Nanobody substitutions against a bacterial cupin barrel

The surface this nanobody covers is a stretch of beta strands and a short connecting loop on its target, a bacterial Cupin 2 conserved barrel domain-containing protein. It offers exposed backbone alongside hydrophobic and polar side chains. All structures and outcomes here are computed, and none comes from a binding measurement.

Target sequence: MKRFVLTAAALLMASTAWAQDIEREEIRRAAVPGSDTMEVVVFRLTVPVGATIPLHTHPGDEHTVVVTDARAEAPNGNIVEFAVGTPLYFPEGQVHGGLTNVGAAPMVAITTFVVRKGEPLTVLAN

Starting nanobody: QVQLQESGGGLVQAGESLRLSCAASGGTSSRYAMGWFRQAPGKEREFVASILWNGSSFYAMDFVKGRFTISRDNSKNTLYLQMNSLKPEDTAVYYCAADSDENGNGLWGHFDYWGQGTQVTVSS

A model of the two together, with the target as the first chain:
């Protein structure tokens, strides 16, 4: 009887489903000096053409730099054209995302999180 | 302290083009997001497009069909809106706006500075 195996598989499936078209490569994870509760995590995010970043939150601040030119569609149909080097900031708990890559190439960003340890990094909002 | 002055409005026939300009002065930083809004008589002011200093831009859905292009010349501290294939529905007062970089993402930010507007009238 493997109830713990089913729980672990469910967590992996949820994480894998969000990442199946969208890659999140962990680059660095480090403690915040002077804090027992916070950590810094850095990912390279790759969003393939046609993939959608879902609406979501984090248990801390996100500081992101878009490192490719990119074209994305927001939920209301508005269009954003990112130039290389565009900074984005999302404070703790702020719902963000809902962007679909409608460009001609993958969108790549470096995403840095300052978040509480032990909490899920990404919590879907819808 | 940022002051914005629009120009380039006028009366045109449907299908024609206009380029709006917005001269910015009085600021000490070029890192403001800038944008265009418009207001037709009896309607609320609506977002048209915005742009960062690095060229990243954001367009409202109704304007993404390639008729309108936002751009800026940082060396002249001037914002532009190229409007092609104009329709009578585009008749409005067009406002230039700017946002402070200290307050958020810029492109989606709260615009703190506003020009006085320039009238665009498109006749059929």
């Amino acid at each position: 009887m493997k109830r713990f195996v089913l729980t672990a598989a469910a967590l992996l499936m949820a994480s894998t489903a969000w990442a199946q078209d969208i890659e999140r490569e962990e680059i660095r994870r480090a403690a915040v000096p002077g804090s027992d509760t916070m950590e810094v995590v850095v990912f390279r995010l790759t969003v393939p053409v046609g993939a959608t970043i879902p609406l979501h939150t984090h248990p801390g601040d996100e500081h992101t730099v878009v490192v490719t030119d990119a074209r994305a569609e927001a939920p209301n149909g508005n269009i954003v054209e990112f130039a290389v080097g565009t900074p984005l900031y999302f404070p703790e708990g702020q719902v963000h995302g809902g962007l679909t890559n409608v460009g001609a190439a993958p969108m790549v960003a470096i995403t840095t999180f300052v978040v509480r340890k032990g909490e899920p990094l990404t919590v879907l909002a819808n | 302290q940022v002051q914005l002055q629009e120009s380039g409005g006028g009366l045109v026939q449907a299908g024609e083009s206009l380029r709006l300009s917005c001269a910015a002065s009085g600021g000490t930083s070029s890192r403001y997001a800038m944008g265009w809004f418009r207001q037709a008589p009896g309607k609320e002011r609506e977002f048209v497009a915005s742009i960062l200093w690095n060229g990243s831009s954001f367009y409202a859905m109704d304007f993404v069909k390639g008729r309108f292009t936002i751009s800026r010349d940082n060396s002249k501290n001037t914002l532009y809106l190229q409007m092609n294939s104009l329709k009578p529905e585009d008749t409005a007062v067009y406002y230039c706006a700017a946002d402070s970089d200290e307050n958020g993402n810029g492109l989606w930010g709260h615009f703190d500075y506003w020009g006085q507007g320039t009238q665009v009238t498109v006749s059929s």

Numbering is sequential along each chain and follows no antibody scheme. Initially, the binder's CDR2 lies along target Asn78 to Pro87, while CDR3 reaches target Val80, Phe82, Leu88 and Tyr89. Each mutant carries binder substitutions made on the incumbent, the best design so far, and is compared with it.

1. What do Asn54Lys, Ser57Phe and Phe58Val in CDR2 do with Trp108Ile in CDR3? Prediction: the mutant scores far below the incumbent. The nanobody docks differently. Positions 54 and 58 lose steady contact, Phe57 trades backbone pairing with target Glu81 for target Thr57, Val95 and Ala125, and Ile108 moves to target Leu55 and Pro75. Shrinking two aromatic side chains may weaken the original fit.

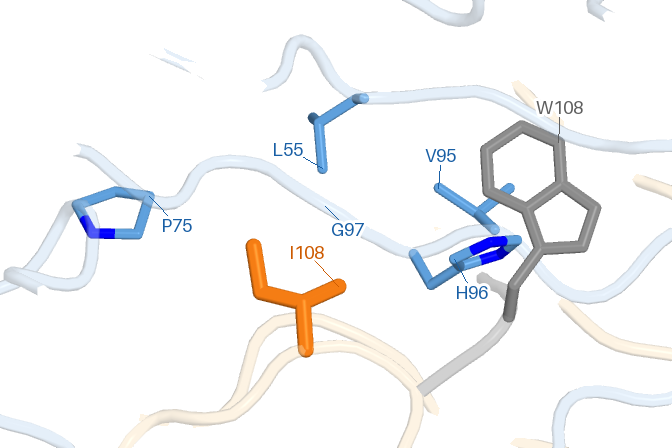
Trp108Ile near target Leu55 and Pro75, with the old binder laid onto the new pose (old side chain gray, new orange, target residues blue). The close-ups each come from a single predicted structure, whose polar contacts are dashed; some don't hold up in repeat predictions, and the text doesn't count them.

2. How do Ser57Tyr and Tyr59Phe fare together? Prediction: affinity falls sharply. No reliable binding arrangement emerges. The original residues hydrogen-bond through their backbones to target Glu81 and Ile79, respectively, and either new side chain might disturb that strand pairing.

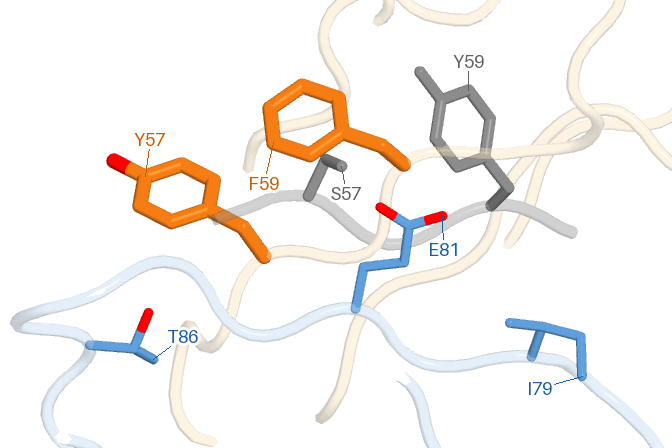
Ser57Tyr and Tyr59Phe with target Ile79, Glu81 and Thr86.

3. What follows from Asn54Asp, Ser56Asp, Tyr59Gln and Leu107Thr? Prediction: a score far below the incumbent's. The docking becomes uncertain. Binder Asn54 and Ser56 both hydrogen-bond to target Thr86, and two carboxylates may be poor replacements so close to target Glu81, though the other substitutions could contribute.

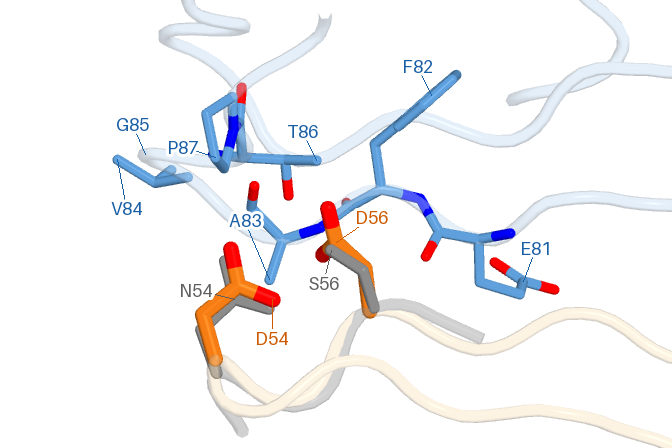
Ser56Asp and Asn54Asp overlaid on the earlier pose, near target Glu81, Ala83 and Thr86.

4. What does Ser56Lys do alone? Prediction: affinity drops steeply. The model finds no dependable placement. The serine rests against target Phe82 and hydrogen-bonds to target Thr86 and the Ala83 backbone. A long, charged lysine probably cannot fit this tight polar niche.

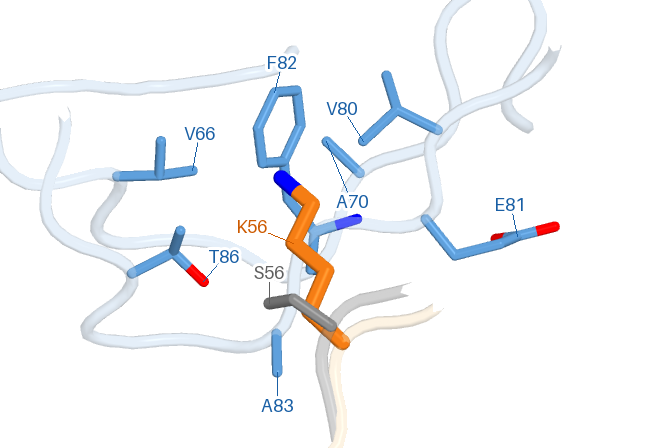
Ser56Lys overlaid on the earlier pose, near target Phe82, Ala83 and Thr86.

5. How does the combination of Leu52Met, Ser56Gly, Phe58Tyr and Tyr59Lys compare? Prediction: it scores far below the incumbent. Its position on the target is unresolved. Glycine removes the serine's hydroxyl, while tyrosine adds one to a ring lying against target Asn78, Ile79 and Val80. No single cause can be separated out.

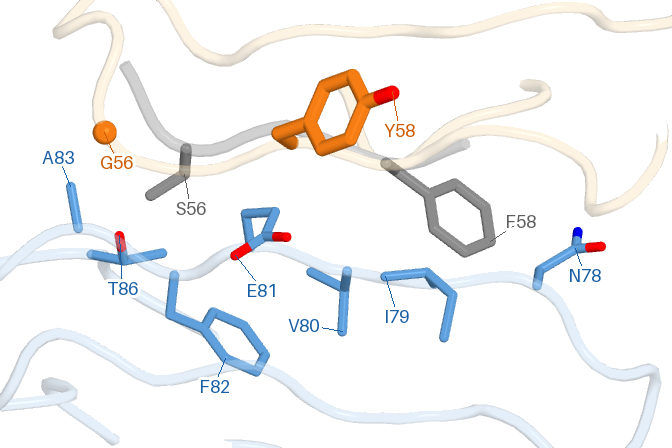
Phe58Tyr and Ser56Gly overlaid on the earlier pose, along target Asn78 to Ala83 and Thr86.

6. What comes of Ser57Arg, Phe58Leu, Tyr59Phe and Asn103Ala? Prediction: affinity rises, and all four are carried forward. Arg57 and Phe59 preserve the backbone pairing, and Phe59 also leans on target Glu81. Leu58 keeps target Asn78 and Val80 but loses Ile79, as does binder Val64. In CDR3, Ala103 gains a light touch on target Pro87 and Tyr89. Arginine may suit the nearby glutamate, but no salt bridge appears and the credit cannot be divided.

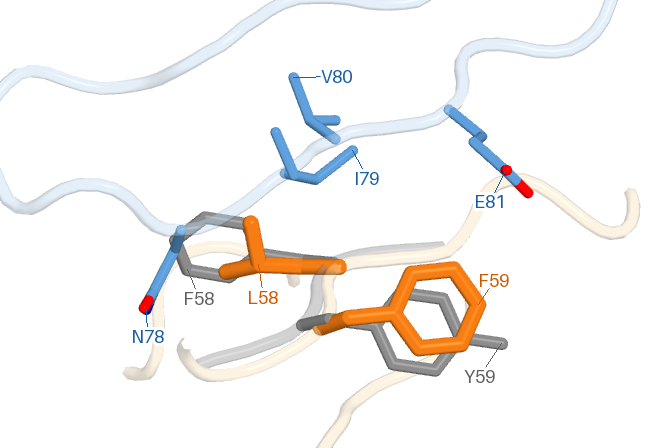
Phe58Leu and Tyr59Phe beside target Asn78 to Glu81.

7. What about Leu58Phe with Ala103Phe? Prediction: the mutant scores above the incumbent and replaces it. Phe58 recovers target Ile79, and Phe103 settles against target Tyr89. Binder Phe59 also gains side-chain contact with Ile79, and binder Asn105 and Trp108 with target Leu88. Broad rings plausibly cover these strands more fully, though neither substitution is tested alone.

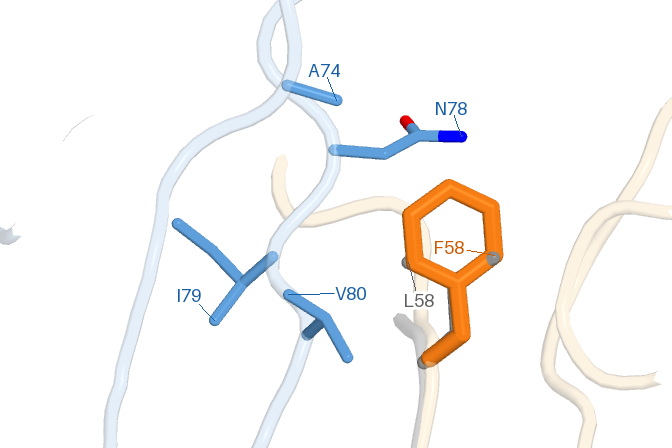
Leu58Phe beside target Asn78, Ile79 and Val80.

8. What is the effect of Phe59Tyr alone? Prediction: a large fall in affinity. The backbone bond to target Ile79 survives, but the ring no longer rests on Ile79 and Glu81. The added hydroxyl may shift the ring without finding a partner in this design.

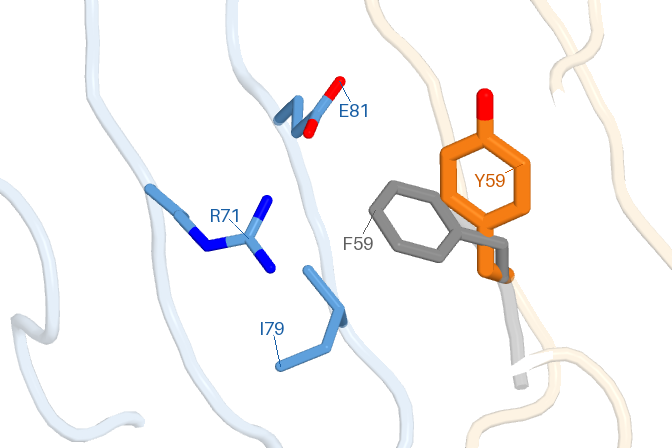
Phe59Tyr with target Arg71, Ile79 and Glu81.

9. How does Leu52Ala compare? Prediction: it scores far below the incumbent. Only a glancing contact with target Thr86 disappears, and binder Trp108 even gains target Leu99. The contacts do not explain the loss; leucine may support the shape of CDR2.

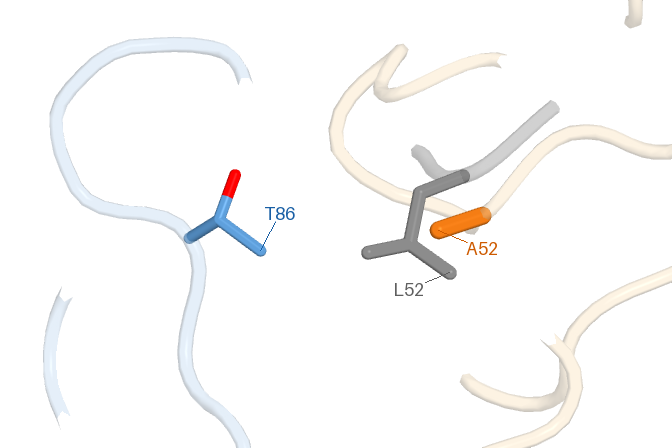
Leu52Ala near target Thr86.

10. What happens with Phe59Tyr plus Phe103Lys? Prediction: affinity falls a long way. Tyr59 again keeps only its backbone bond, and Lys103 merely grazes target Tyr89. Since Phe59Tyr alone already gives a large predicted loss, the lysine's share is unclear.

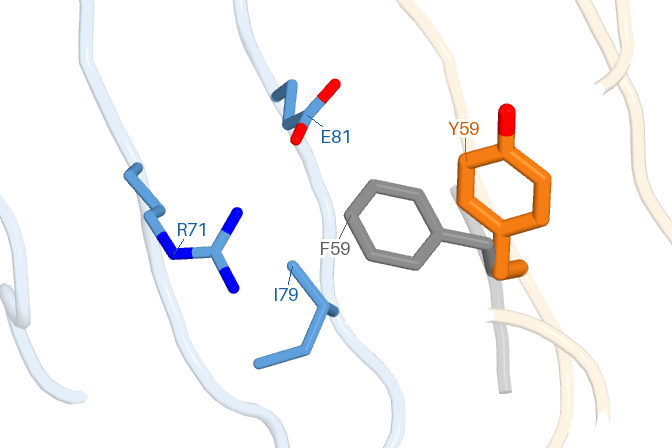
Phe59Tyr with target Arg71, Ile79 and Glu81.

11. What do Phe59Asp and Asn105Asp bring? Prediction: the result scores far below the incumbent. Asp59 retains just the backbone bond, and binder Met61 leaves target Ile79, although Arg57 gains contact with target Glu81. Asp105 loses target Leu88 and the hydrogen bond to the Tyr89 backbone, perhaps because aspartate lacks asparagine's amide donor.

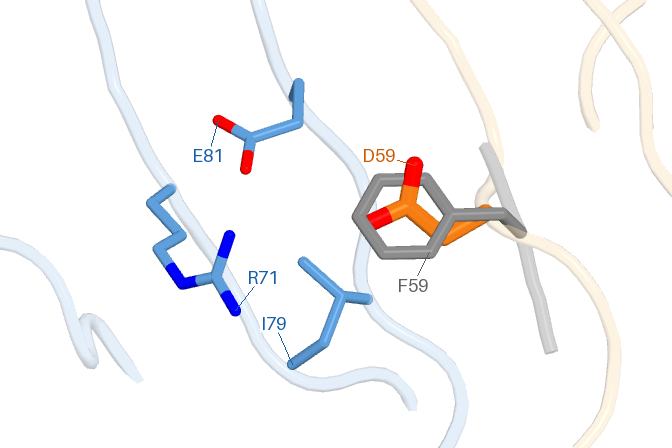
Phe59Asp with target Arg71, Ile79 and Glu81.

12. What does Ser100Thr do in CDR3? Prediction: affinity rises, making this the incumbent. Neither residue holds a steady contact with the target, so the interface offers no direct explanation. The branched threonine may help shape the loop.

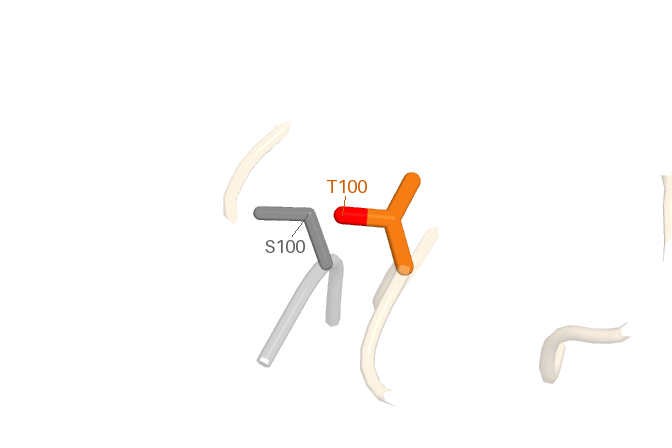
Ser100Thr, with no target residue close enough to draw.

13. How do Leu52Phe, Ser56Gly, Phe103His and Asn105Tyr fare? Prediction: far below the incumbent in score. No trustworthy complex forms in the model. The substitutions remove the serine hydroxyl from CDR2 and alter both CDR3 side chains covering target Pro87 to Tyr89, so several causes are plausible.

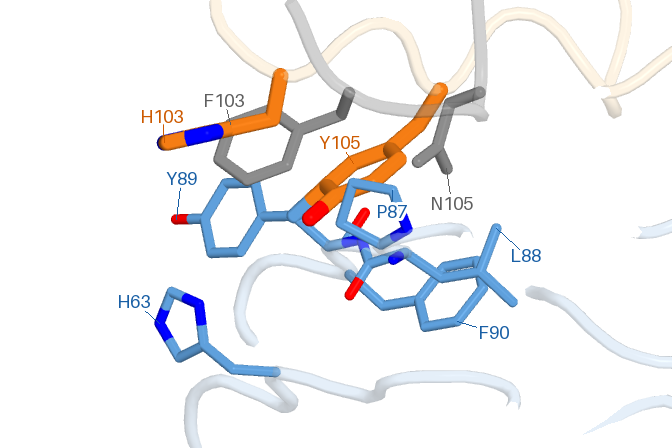
Asn105Tyr and Phe103His near target Pro87, Leu88 and Tyr89.

14. What results from Tyr32Phe in CDR1 with Phe59Tyr? Prediction: affinity is about level, and the incumbent stays. Position 32 remains off the interface. This time Tyr59 keeps its backbone bond and ring contacts, and hydrogen-bonds to target Arg71 and Glu81. Tyrosine thus seems tolerable when its hydroxyl finds partners; whether binder Thr100 or Phe32 permits this is unknown.

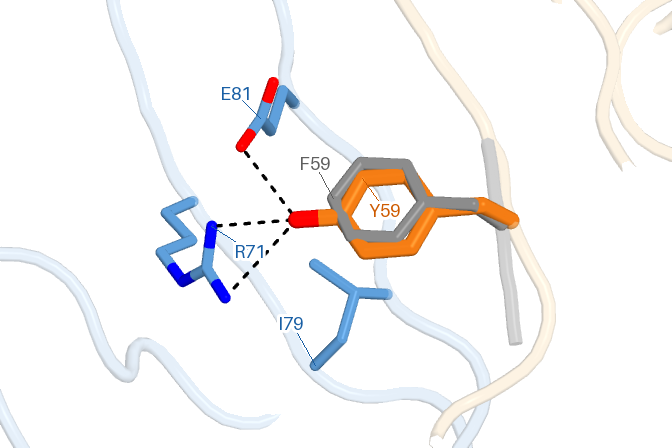
Phe59Tyr with target Arg71, Ile79 and Glu81.

15. What about Ser56Leu, Arg57Ala, Phe103Asp and Leu107Val? Prediction: affinity declines steeply. The binder cannot be placed with any certainty. Leucine cannot supply the serine's side-chain hydrogen bonding, and aspartate puts a charge where a ring covered target Pro87 and Tyr89. Either could matter.

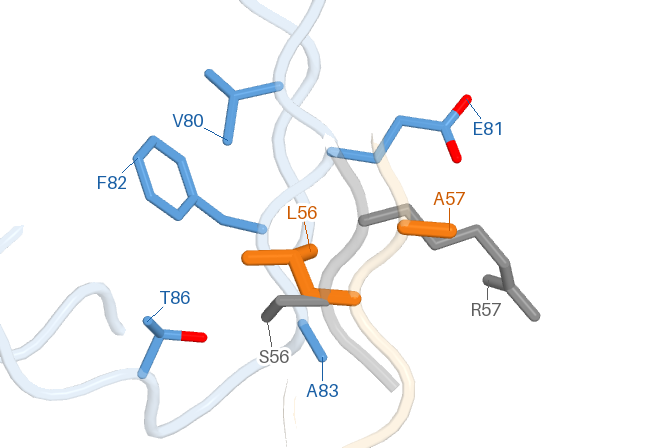
Ser56Leu and Arg57Ala overlaid on the earlier pose, near target Glu81, Phe82 and Thr86.

16. What follows from Asn54Ser, Ser56Glu, Arg57His and Phe58Leu? Prediction: the mutant scores far below the incumbent. Its docking is again doubtful. Both partners of target Thr86 change, and a negative charge arrives near target Glu81. Leu58 appears in an earlier incumbent, so it is a less likely sole cause.

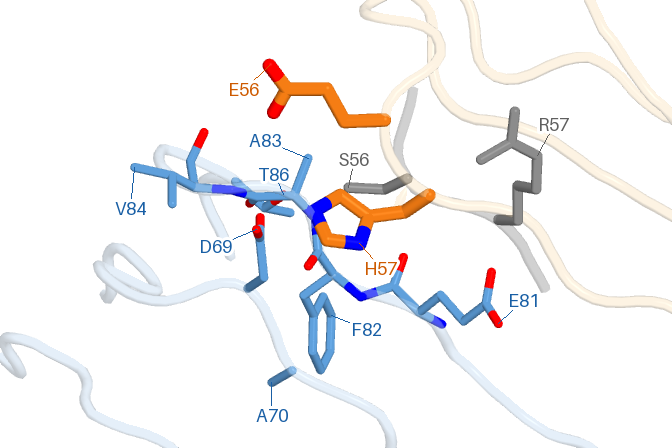
Arg57His and Ser56Glu overlaid on the earlier pose, near target Glu81, Ala83 and Thr86.

17. How do Leu52Pro and Phe58Asp compare? Prediction: a large drop in affinity. The model settles on no clear arrangement. Proline may distort CDR2, while aspartate replaces the ring covering target Asn78 to Val80 with a charge that is costly to bury.

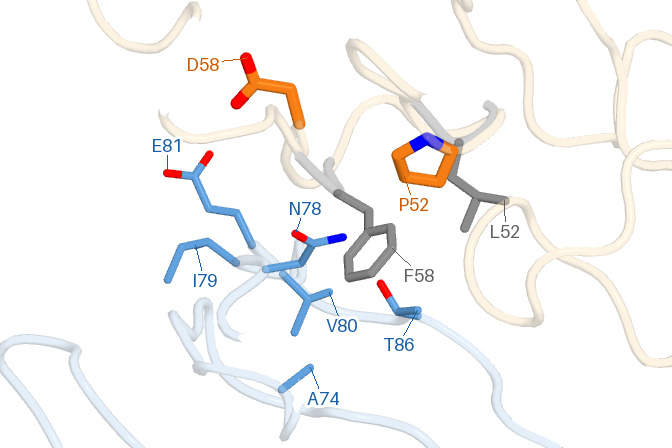
Phe58Asp and Leu52Pro overlaid on the earlier pose, near target Asn78 to Val80 and Thr86.

18. What does Asn54Leu do alone? Prediction: it scores far below the incumbent. Leucine touches target Pro87 but gives up the hydrogen bond to Thr86. Binder Ser56 loses target Phe82, Phe59 loses its ring contact with target Ile79, and Gly104 loses a backbone bond to target Pro87. Asparagine apparently helps align both loops.

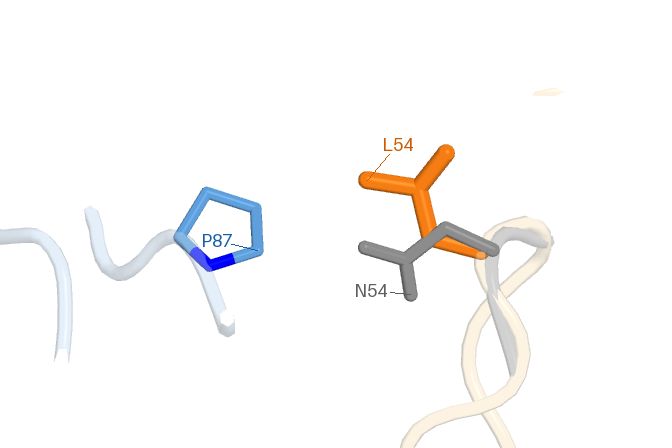
Asn54Leu near target Pro87, with the old binder laid onto the new pose.

The best design overall is mutant 12, which differs from the start by Ser57Arg, Tyr59Phe, Ser100Thr and Asn103Phe. Its predicted affinity is far above the start's, and its interface is modelled with confidence.

Final nanobody: QVQLQESGGGLVQAGESLRLSCAASGGTSSRYAMGWFRQAPGKEREFVASILWNGSRFFAMDFVKGRFTISRDNSKNTLYLQMNSLKPEDTAVYYCAADTDEFGNGLWGHFDYWGQGTQVTVSS

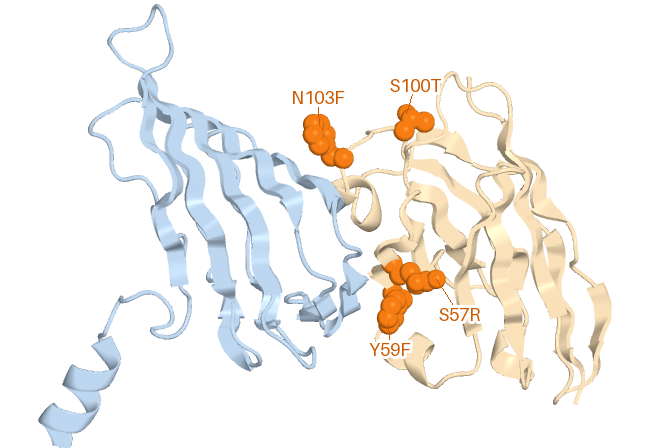
The final complex, with the target pale blue, the binder pale orange and side chains that differ from the start as orange spheres.

Against this target, the predictions favor backbone pairing held by compact polar residues and aromatic cover. Binder Arg57 and Phe59 pair with target Glu81 and Ile79, while binder Gly104 and Asn105 bond to the backbone of target Pro87 and Tyr89. Binder Asn54 and the small Ser56 supply hydrogen bonds around target Thr86. The favored rings are binder Phe58 over target Asn78 to Val80, Phe59 over Ile79 and Glu81, Phe103 over Pro87 and Tyr89, and Trp108 over Phe82 and Leu88. Binder Leu52 and Thr100 are also preferred, despite little or no contact.

The predictions argue against replacing Asn54 or Ser56 and against trimming Leu52. Tyrosine at binder position 59 at best matches phenylalanine. New acidic side chains at the interface also fare poorly, though they are only ever tested alongside other substitutions.